# Fitting a minibinder to a viral macro domain

The binder covers a mixed surface on a macro domain-containing protein from Iapetusvirus. A target helix offers lysines, a tryptophan and an alanine, and an adjoining loop adds two methionines. Beside these lie a short strand and further helical residues, several of them positively charged.

Target sequence: MAIIRKLKNQNIWDTDKECIMITVNCVGAMGAGIAKDCRDNYPELYEKYRKWCRAGMFKIGMLYSERMSDGKIILLFPTKVDWKAPSKMEWVEQGLIKLRDTYDQRGLFDIAMTMPGCGNGWLKHWEVYPMIQRILGPTDLEIDVHHPYEVDGE

Starting binder, 88 residues: NLAKKYDKFYDEAIKVTKKFIKENNLEVNDIDIQFEKITLEELEKVEEEKKKRKTKKGKLINELENKLDEEFRKIFGKERAIRPRVFM

The binder's helix 1 lies across target K48, K51, W52, A55 and M57, and the following loop reaches target M62. Strand 1 runs beside target L63 to S65, while strand 2 meets target Q105 and R106.

All structures and changes in binding described here are computed, not measured. Each variant is made from the working design, the best so far, and compared with it.

## Helix 1 and its adjoining loop

The first variant changes A to K at position 13 and N to T at position 29. Binder A13 only grazes target W52, while binder N29 rests on target M62 and hydrogen-bonds to the backbone of target I60. The expectation is that the pair greatly weakens binding. The new lysine lies against target W52, which loses contact with binder F35, and the threonine meets target K59 and M62 without the hydrogen bond. The lysine may crowd the tryptophan, but the two effects cannot be separated.

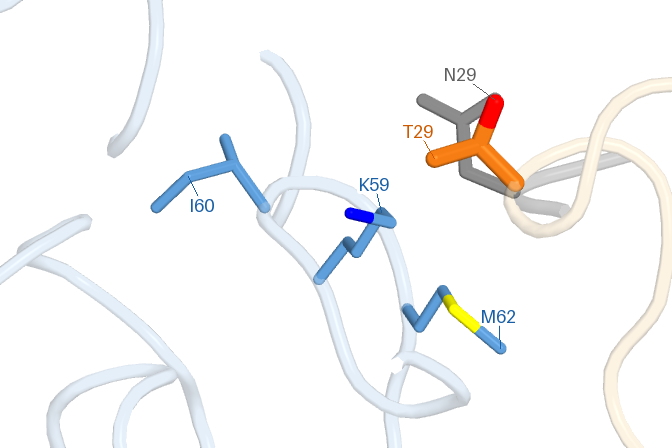
N to T at position 29 near target K59, I60 and M62, with the old side chain gray, the new one orange and target residues blue. In every panel, a dashed line is a polar contact in that particular model; a bond that most other predictions lack is treated as absent in the text.

The next substitutions are K to V at position 18 and I to W at position 21. Both original residues touch target M57, and binder K18 also contacts target A55 and hydrogen-bonds to its backbone. This binder likely ranks far below the working design. The valine retains only target M57, while the tryptophan spans target M57 and M62, both of which binder V28 loses. A missing hydrogen bond and a displaced loop are both plausible causes.

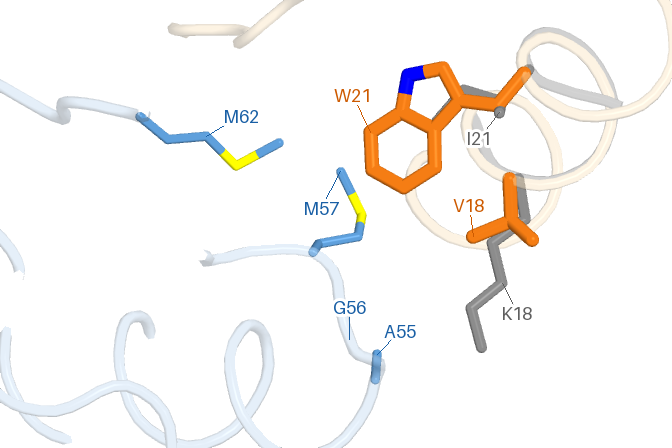
K to V at position 18 and I to W at position 21, with target A55, M57 and M62.

I to Y at position 14 replaces a side chain nestled among target K51, W52 and A55. The complex is predicted to form much less readily. The tyrosine touches target A55 and M57 instead, and the salt bridge from binder D11 to target K51 disappears. The ring probably does not fit the isoleucine's space and shifts the helix.

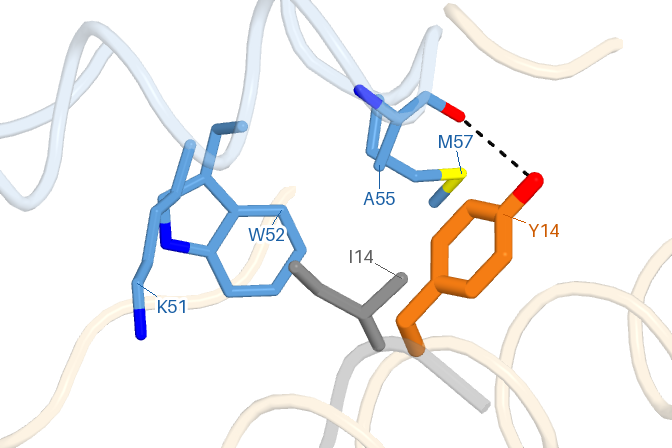
I to Y at position 14, with target K51, W52, A55 and M57.

## The strands and nearby loop

On strand 2, F to R at position 87 replaces a ring lying against target T102, Q105 and R106. Predicted affinity falls. The arginine hydrogen-bonds to target Q105 but brings its positive charge close to target R106. Repulsion and the loss of aromatic packing likely outweigh the new bonding.

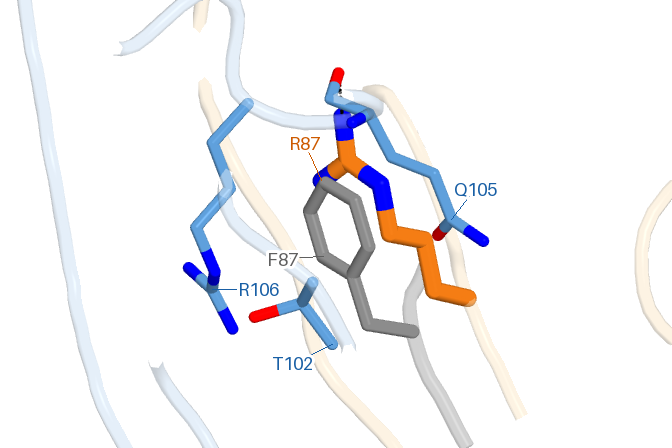
F to R at position 87, with target T102, Q105 and R106.

On strand 1, D to Y at position 32 is combined with I to V at position 33. Binder D32 forms salt bridges with target K98 and R106, touches M62 and hydrogen-bonds to the L63 backbone; binder I33 contacts target W52. The pair severely compromises predicted affinity. No reliable bound arrangement emerges, so new contacts cannot be assigned, although tyrosine cannot supply the aspartate's charge.

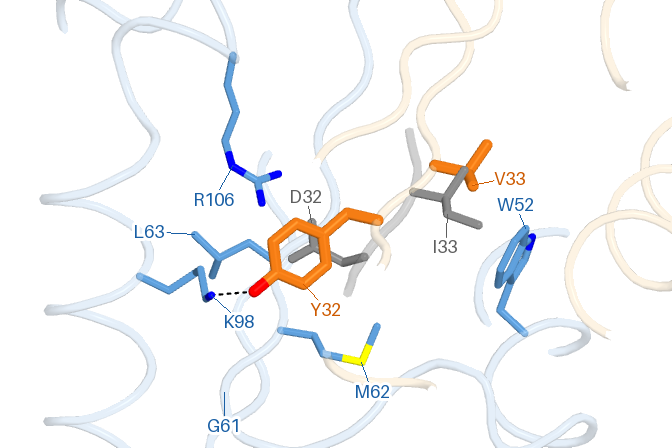
D to Y at position 32 and I to V at position 33, with target W52, L63, K98 and R106.

I to V at position 33 is next made alone, shortening the side chain that meets target W52. The calculations suggest that it strengthens binding, and this variant becomes the working design. The valine still contacts the tryptophan, and binder Q34 no longer leans on target R106. These contacts do not explain the gain, though a smaller residue may fit more easily. The result points to the tyrosine at position 32 as the previous variant's liability.

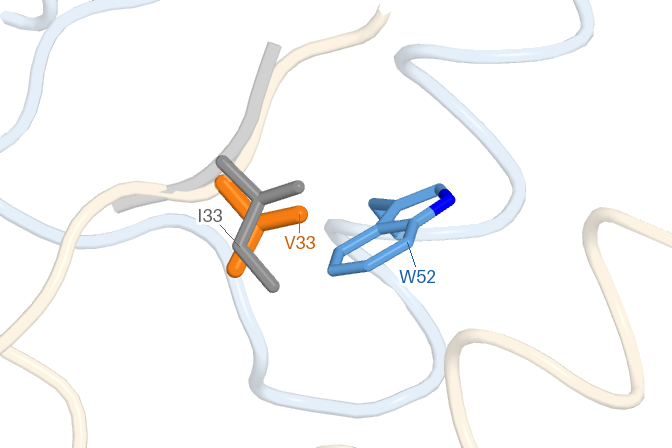
I to V at position 33, with target W52.

I to E at position 21 accompanies I to V at position 31. Binder I21 rests on target M57, while binder I31 only brushes target M62. The variant is expected to rank well below the working design. The glutamate finds no lasting partner, the valine remains marginal, and contacts along helix 1 rearrange. A charge beside methionine is the likelier problem, but neither substitution is tested alone.

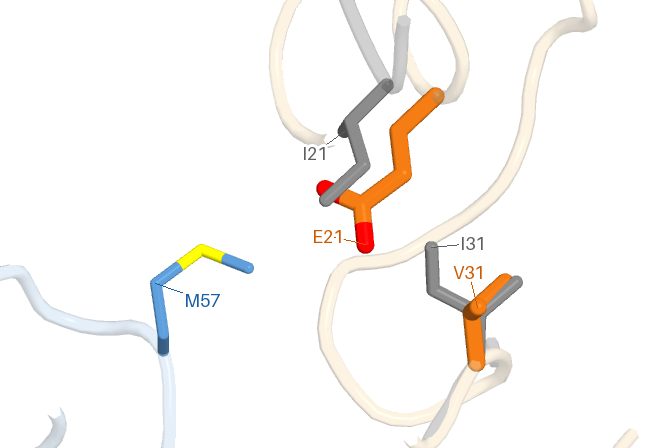
I to E at position 21 and I to V at position 31, with target M57.

The next variant changes N to K at position 29 and Q to D at position 34. Binder N29 hydrogen-bonds to the target I60 backbone; binder Q34 lies along target Y64 and S65 and hydrogen-bonds to S65 and R106. The modelled complex forms more readily, and both substitutions join V33 in the working design. The lysine trades the I60 bond for contact with target M62. The aspartate keeps the bonds to target S65 and forms a salt bridge with R106. Binder F35 also gains a backbone hydrogen bond with target Y64, and binder K37 pairs with target E44. Better charge matching is a reasonable explanation, though the credit belongs to the pair.

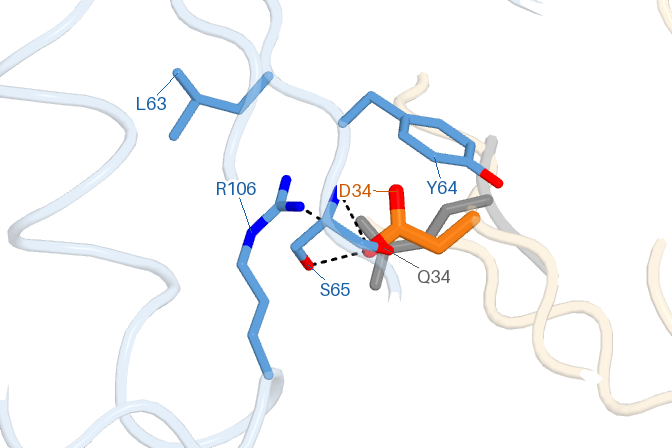
Q to D at position 34, with target L63, Y64, S65 and R106.

## Around target W52 and A55

F to I at position 35 alters a residue that touches target W52 and makes a backbone hydrogen bond with target Y64. Computed affinity holds about steady, and the working design keeps its phenylalanine. The isoleucine loses target W52 but retains the bond to Y64 and adds a backbone bond with K48. The ring therefore seems replaceable.

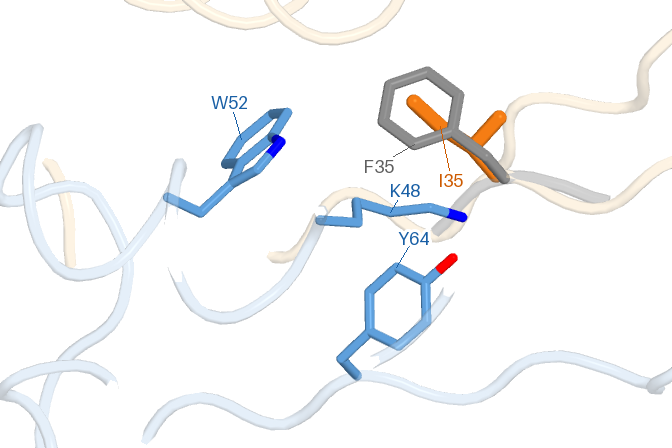
F to I at position 35, with target K48, W52 and Y64.

K to Q at position 18 revisits the lysine that touches target A55 and M57 and bonds to the A55 backbone. The substitution largely spares predicted affinity, but is not carried forward. Glutamine preserves the hydrogen bond and the contact with target M57. Donating that bond, which the earlier valine could not do, may matter more than carrying a charge.

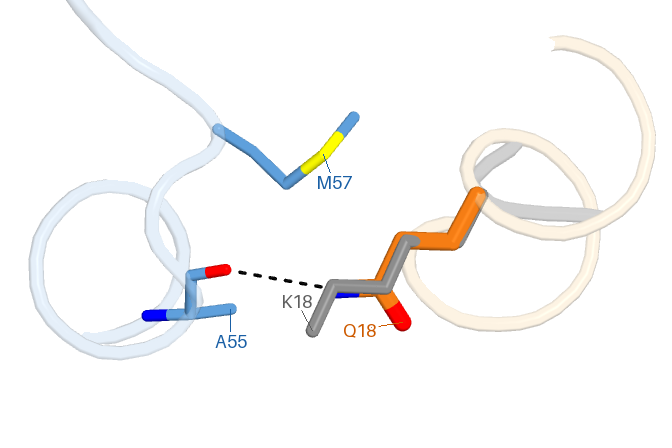
K to Q at position 18, with target A55 and M57.

F to M at position 35 again replaces the residue linking target W52 and Y64. This change is expected to weaken binding. Methionine still reaches target W52, but the backbone bond to Y64 is lost, as is the salt bridge from binder K37 to target E44. Given the isoleucine result, holding the strand in place seems more important here than touching the tryptophan.

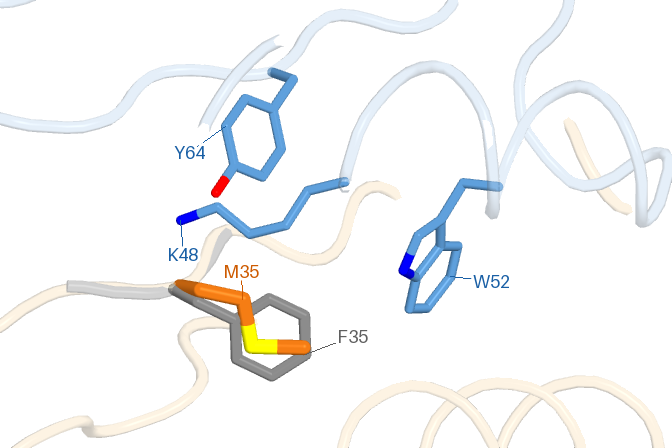
F to M at position 35, with target K48, W52 and Y64.

I to W at position 14 puts a larger side chain among target K51, W52 and A55. The binder likely ranks far below the working design. The new ring contacts target W52 and M57, while binder D11 loses its salt bridge with target K51 and binder K18 loses packing against target A55. Tyrosine caused these losses too, suggesting that large rings push helix 1 out of position.

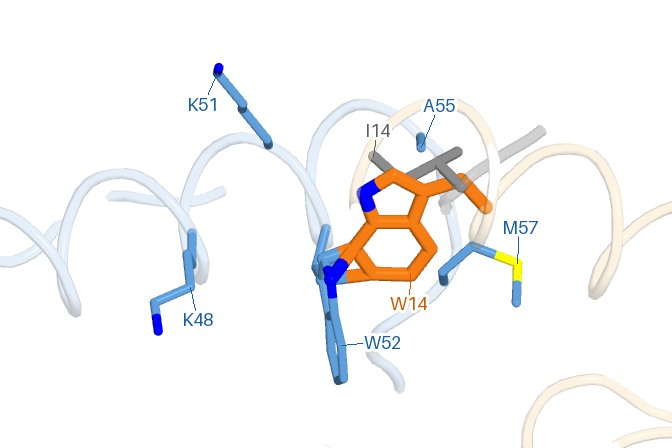
I to W at position 14, with target K51, W52, A55 and M57.

V to L at position 33 is paired with E to L at position 36. Binder V33 rests on target W52, and binder E36 only skims target R67. In the prediction, the complex forms far less readily. Binder L33 leaves the tryptophan and just brushes target Y64, binder L36 scarcely reaches target R106, and the backbone bond from binder F35 to target Y64 disappears. Either leucine could unsettle the strand, since both remove something plausibly useful: a compact shape or a negative charge.

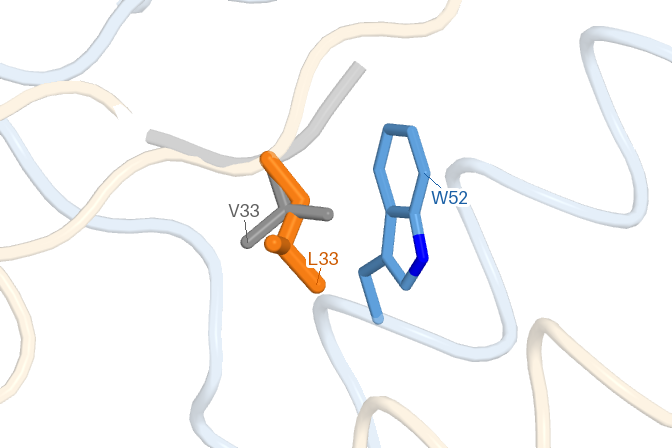
V to L at position 33, with target W52.

## Polar contacts and the approach to strand 1

D to H at position 34 replaces the aspartate that lies along target Y64, hydrogen-bonds to S65 and forms a salt bridge with R106. Predicted affinity drops. Histidine hydrogen-bonds to target L63, S65 and R106, but the salt bridge is gone, as is binder F35's backbone bond to target Y64. Hydrogen bonding alone appears not to replace the negative charge.

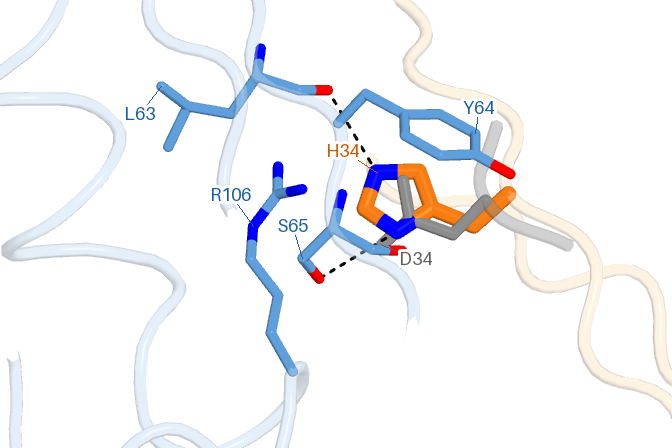
D to H at position 34, with target L63, Y64, S65 and R106.

Y to Q at position 10 changes a residue that lies against target K48 and hydrogen-bonds to it. The substitution leaves computed affinity about the same, and the tyrosine stays. Glutamine contacts target K48 and K51 and hydrogen-bonds to W52, while binder F35 and K37 lose their links to target Y64 and E44. The gains may offset the losses.

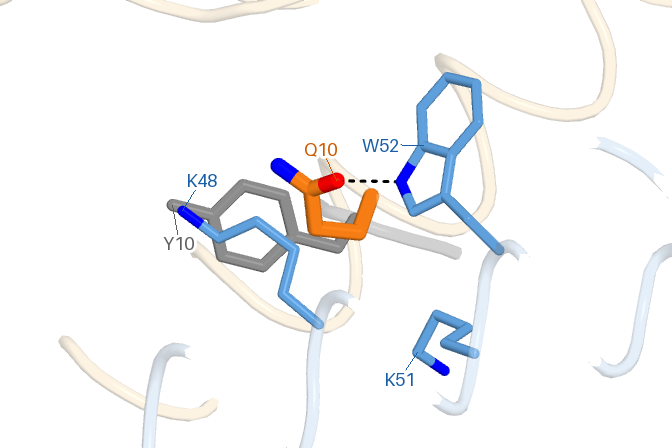
Y to Q at position 10, with target K48, K51 and W52.

V to G at position 28 comes with V to P at position 33. Binder V28 sits among target M57, K59 and M62, and binder V33 meets target W52. The prediction is that binding weakens sharply. The binder cannot be placed on the target with any certainty. Glycine removes a hydrophobic side chain and proline removes a strand's backbone hydrogen-bond donor, so either could be responsible.

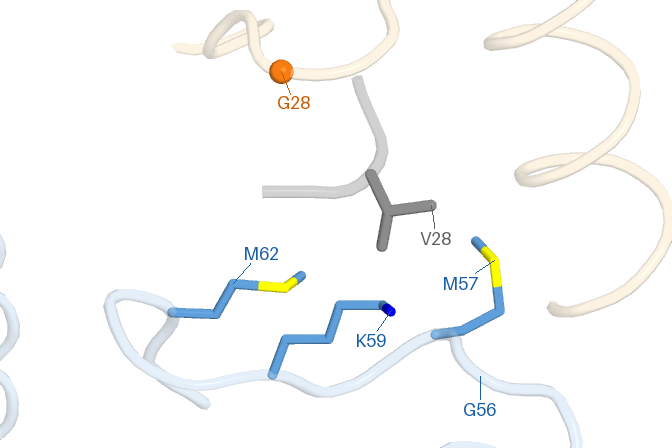
V to G at position 28, with the variant laid onto the earlier design's pose beside target M57, K59 and M62.

D to N at position 34 is combined with E to I at position 36. Binder D34 engages target Y64, S65 and R106, while binder E36 is only just within reach of target R67. This variant is expected to rank far beneath the working design. Asparagine hydrogen-bonds to target S65 and R106 without a salt bridge, isoleucine grazes target S65, and binder K37 loses target E44. Removing two negative charges near target arginines probably hurts, though each substitution's share is unknown.

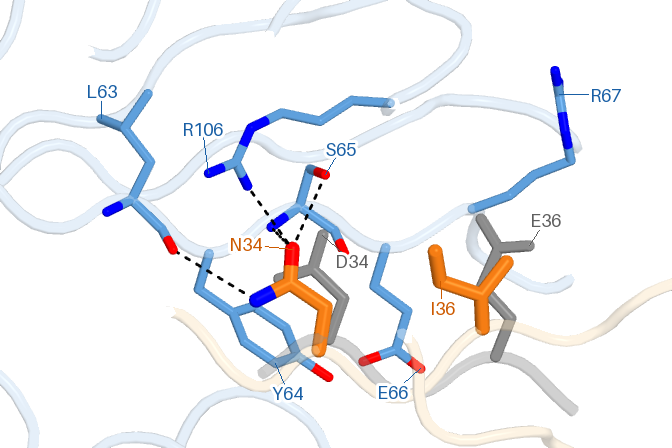
D to N at position 34 and E to I at position 36, with target Y64, S65, R67 and R106.

K to F at position 29 is made with D to W at position 32. Binder K29 touches target M62; binder D32 contacts target M62 and L63 and forms salt bridges with K98 and R106. The complex is predicted to form much less readily, and no dependable bound structure is found. As with tyrosine at position 32, a bulky neutral ring replaces a well-paired charge, a likely cause, although the phenylalanine may contribute.

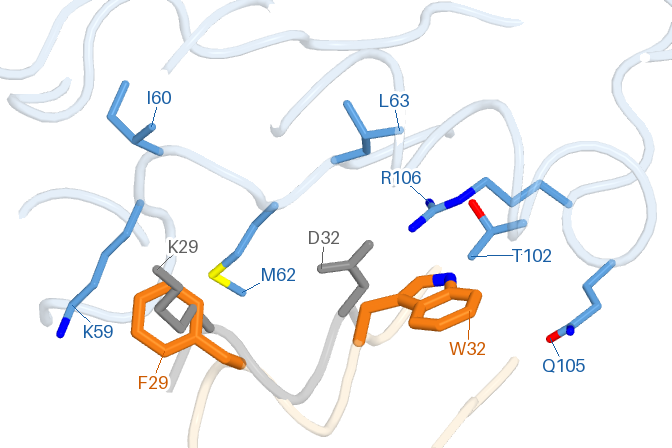
K to F at position 29 and D to W at position 32, with target M62, L63 and R106.

## What this target wants from a binder

The best design carries N to K at position 29, I to V at position 33 and Q to D at position 34. It ranks far above the starting binder in predicted binding, and its interface is modelled with confidence.

Final sequence: NLAKKYDKFYDEAIKVTKKFIKENNLEVKDIDVDFEKITLEELEKVEEEKKKRKTKKGKLINELENKLDEEFRKIFGKERAIRPRVFM

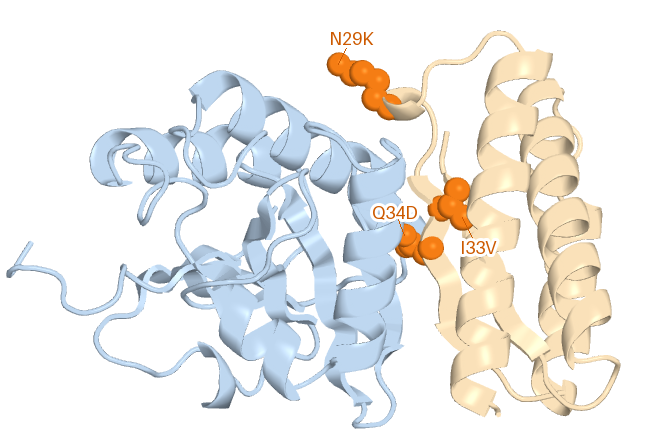
The final complex, with the target pale blue, the binder pale orange and the side chains that differ from the start shown as orange spheres.

The predictions favor a strand that matches the target's charges and fits closely. Aspartates at binder positions 32 and 34 pair with target R106, and the one at position 32 also reaches target K98. Between them, a compact valine at position 33 meets target W52. Phenylalanine or isoleucine suits position 35, where both keep the backbone bond to target Y64. On strand 2, phenylalanine at position 87 is preferred to a positive charge near target R106.

On helix 1, the predictions favor isoleucine over large rings at position 14 and a hydrogen-bond donor at position 18 for the target A55 backbone. Position 10 accepts tyrosine or glutamine, and binder D7 and D11 pair with target K51. Evidence from paired substitutions more tentatively supports keeping binder I21, V28, K29 and E36. The main changes to avoid are aromatic bulk at positions 14 and 32, loss of the strand's negative charges, and residues likely to distort its backbone.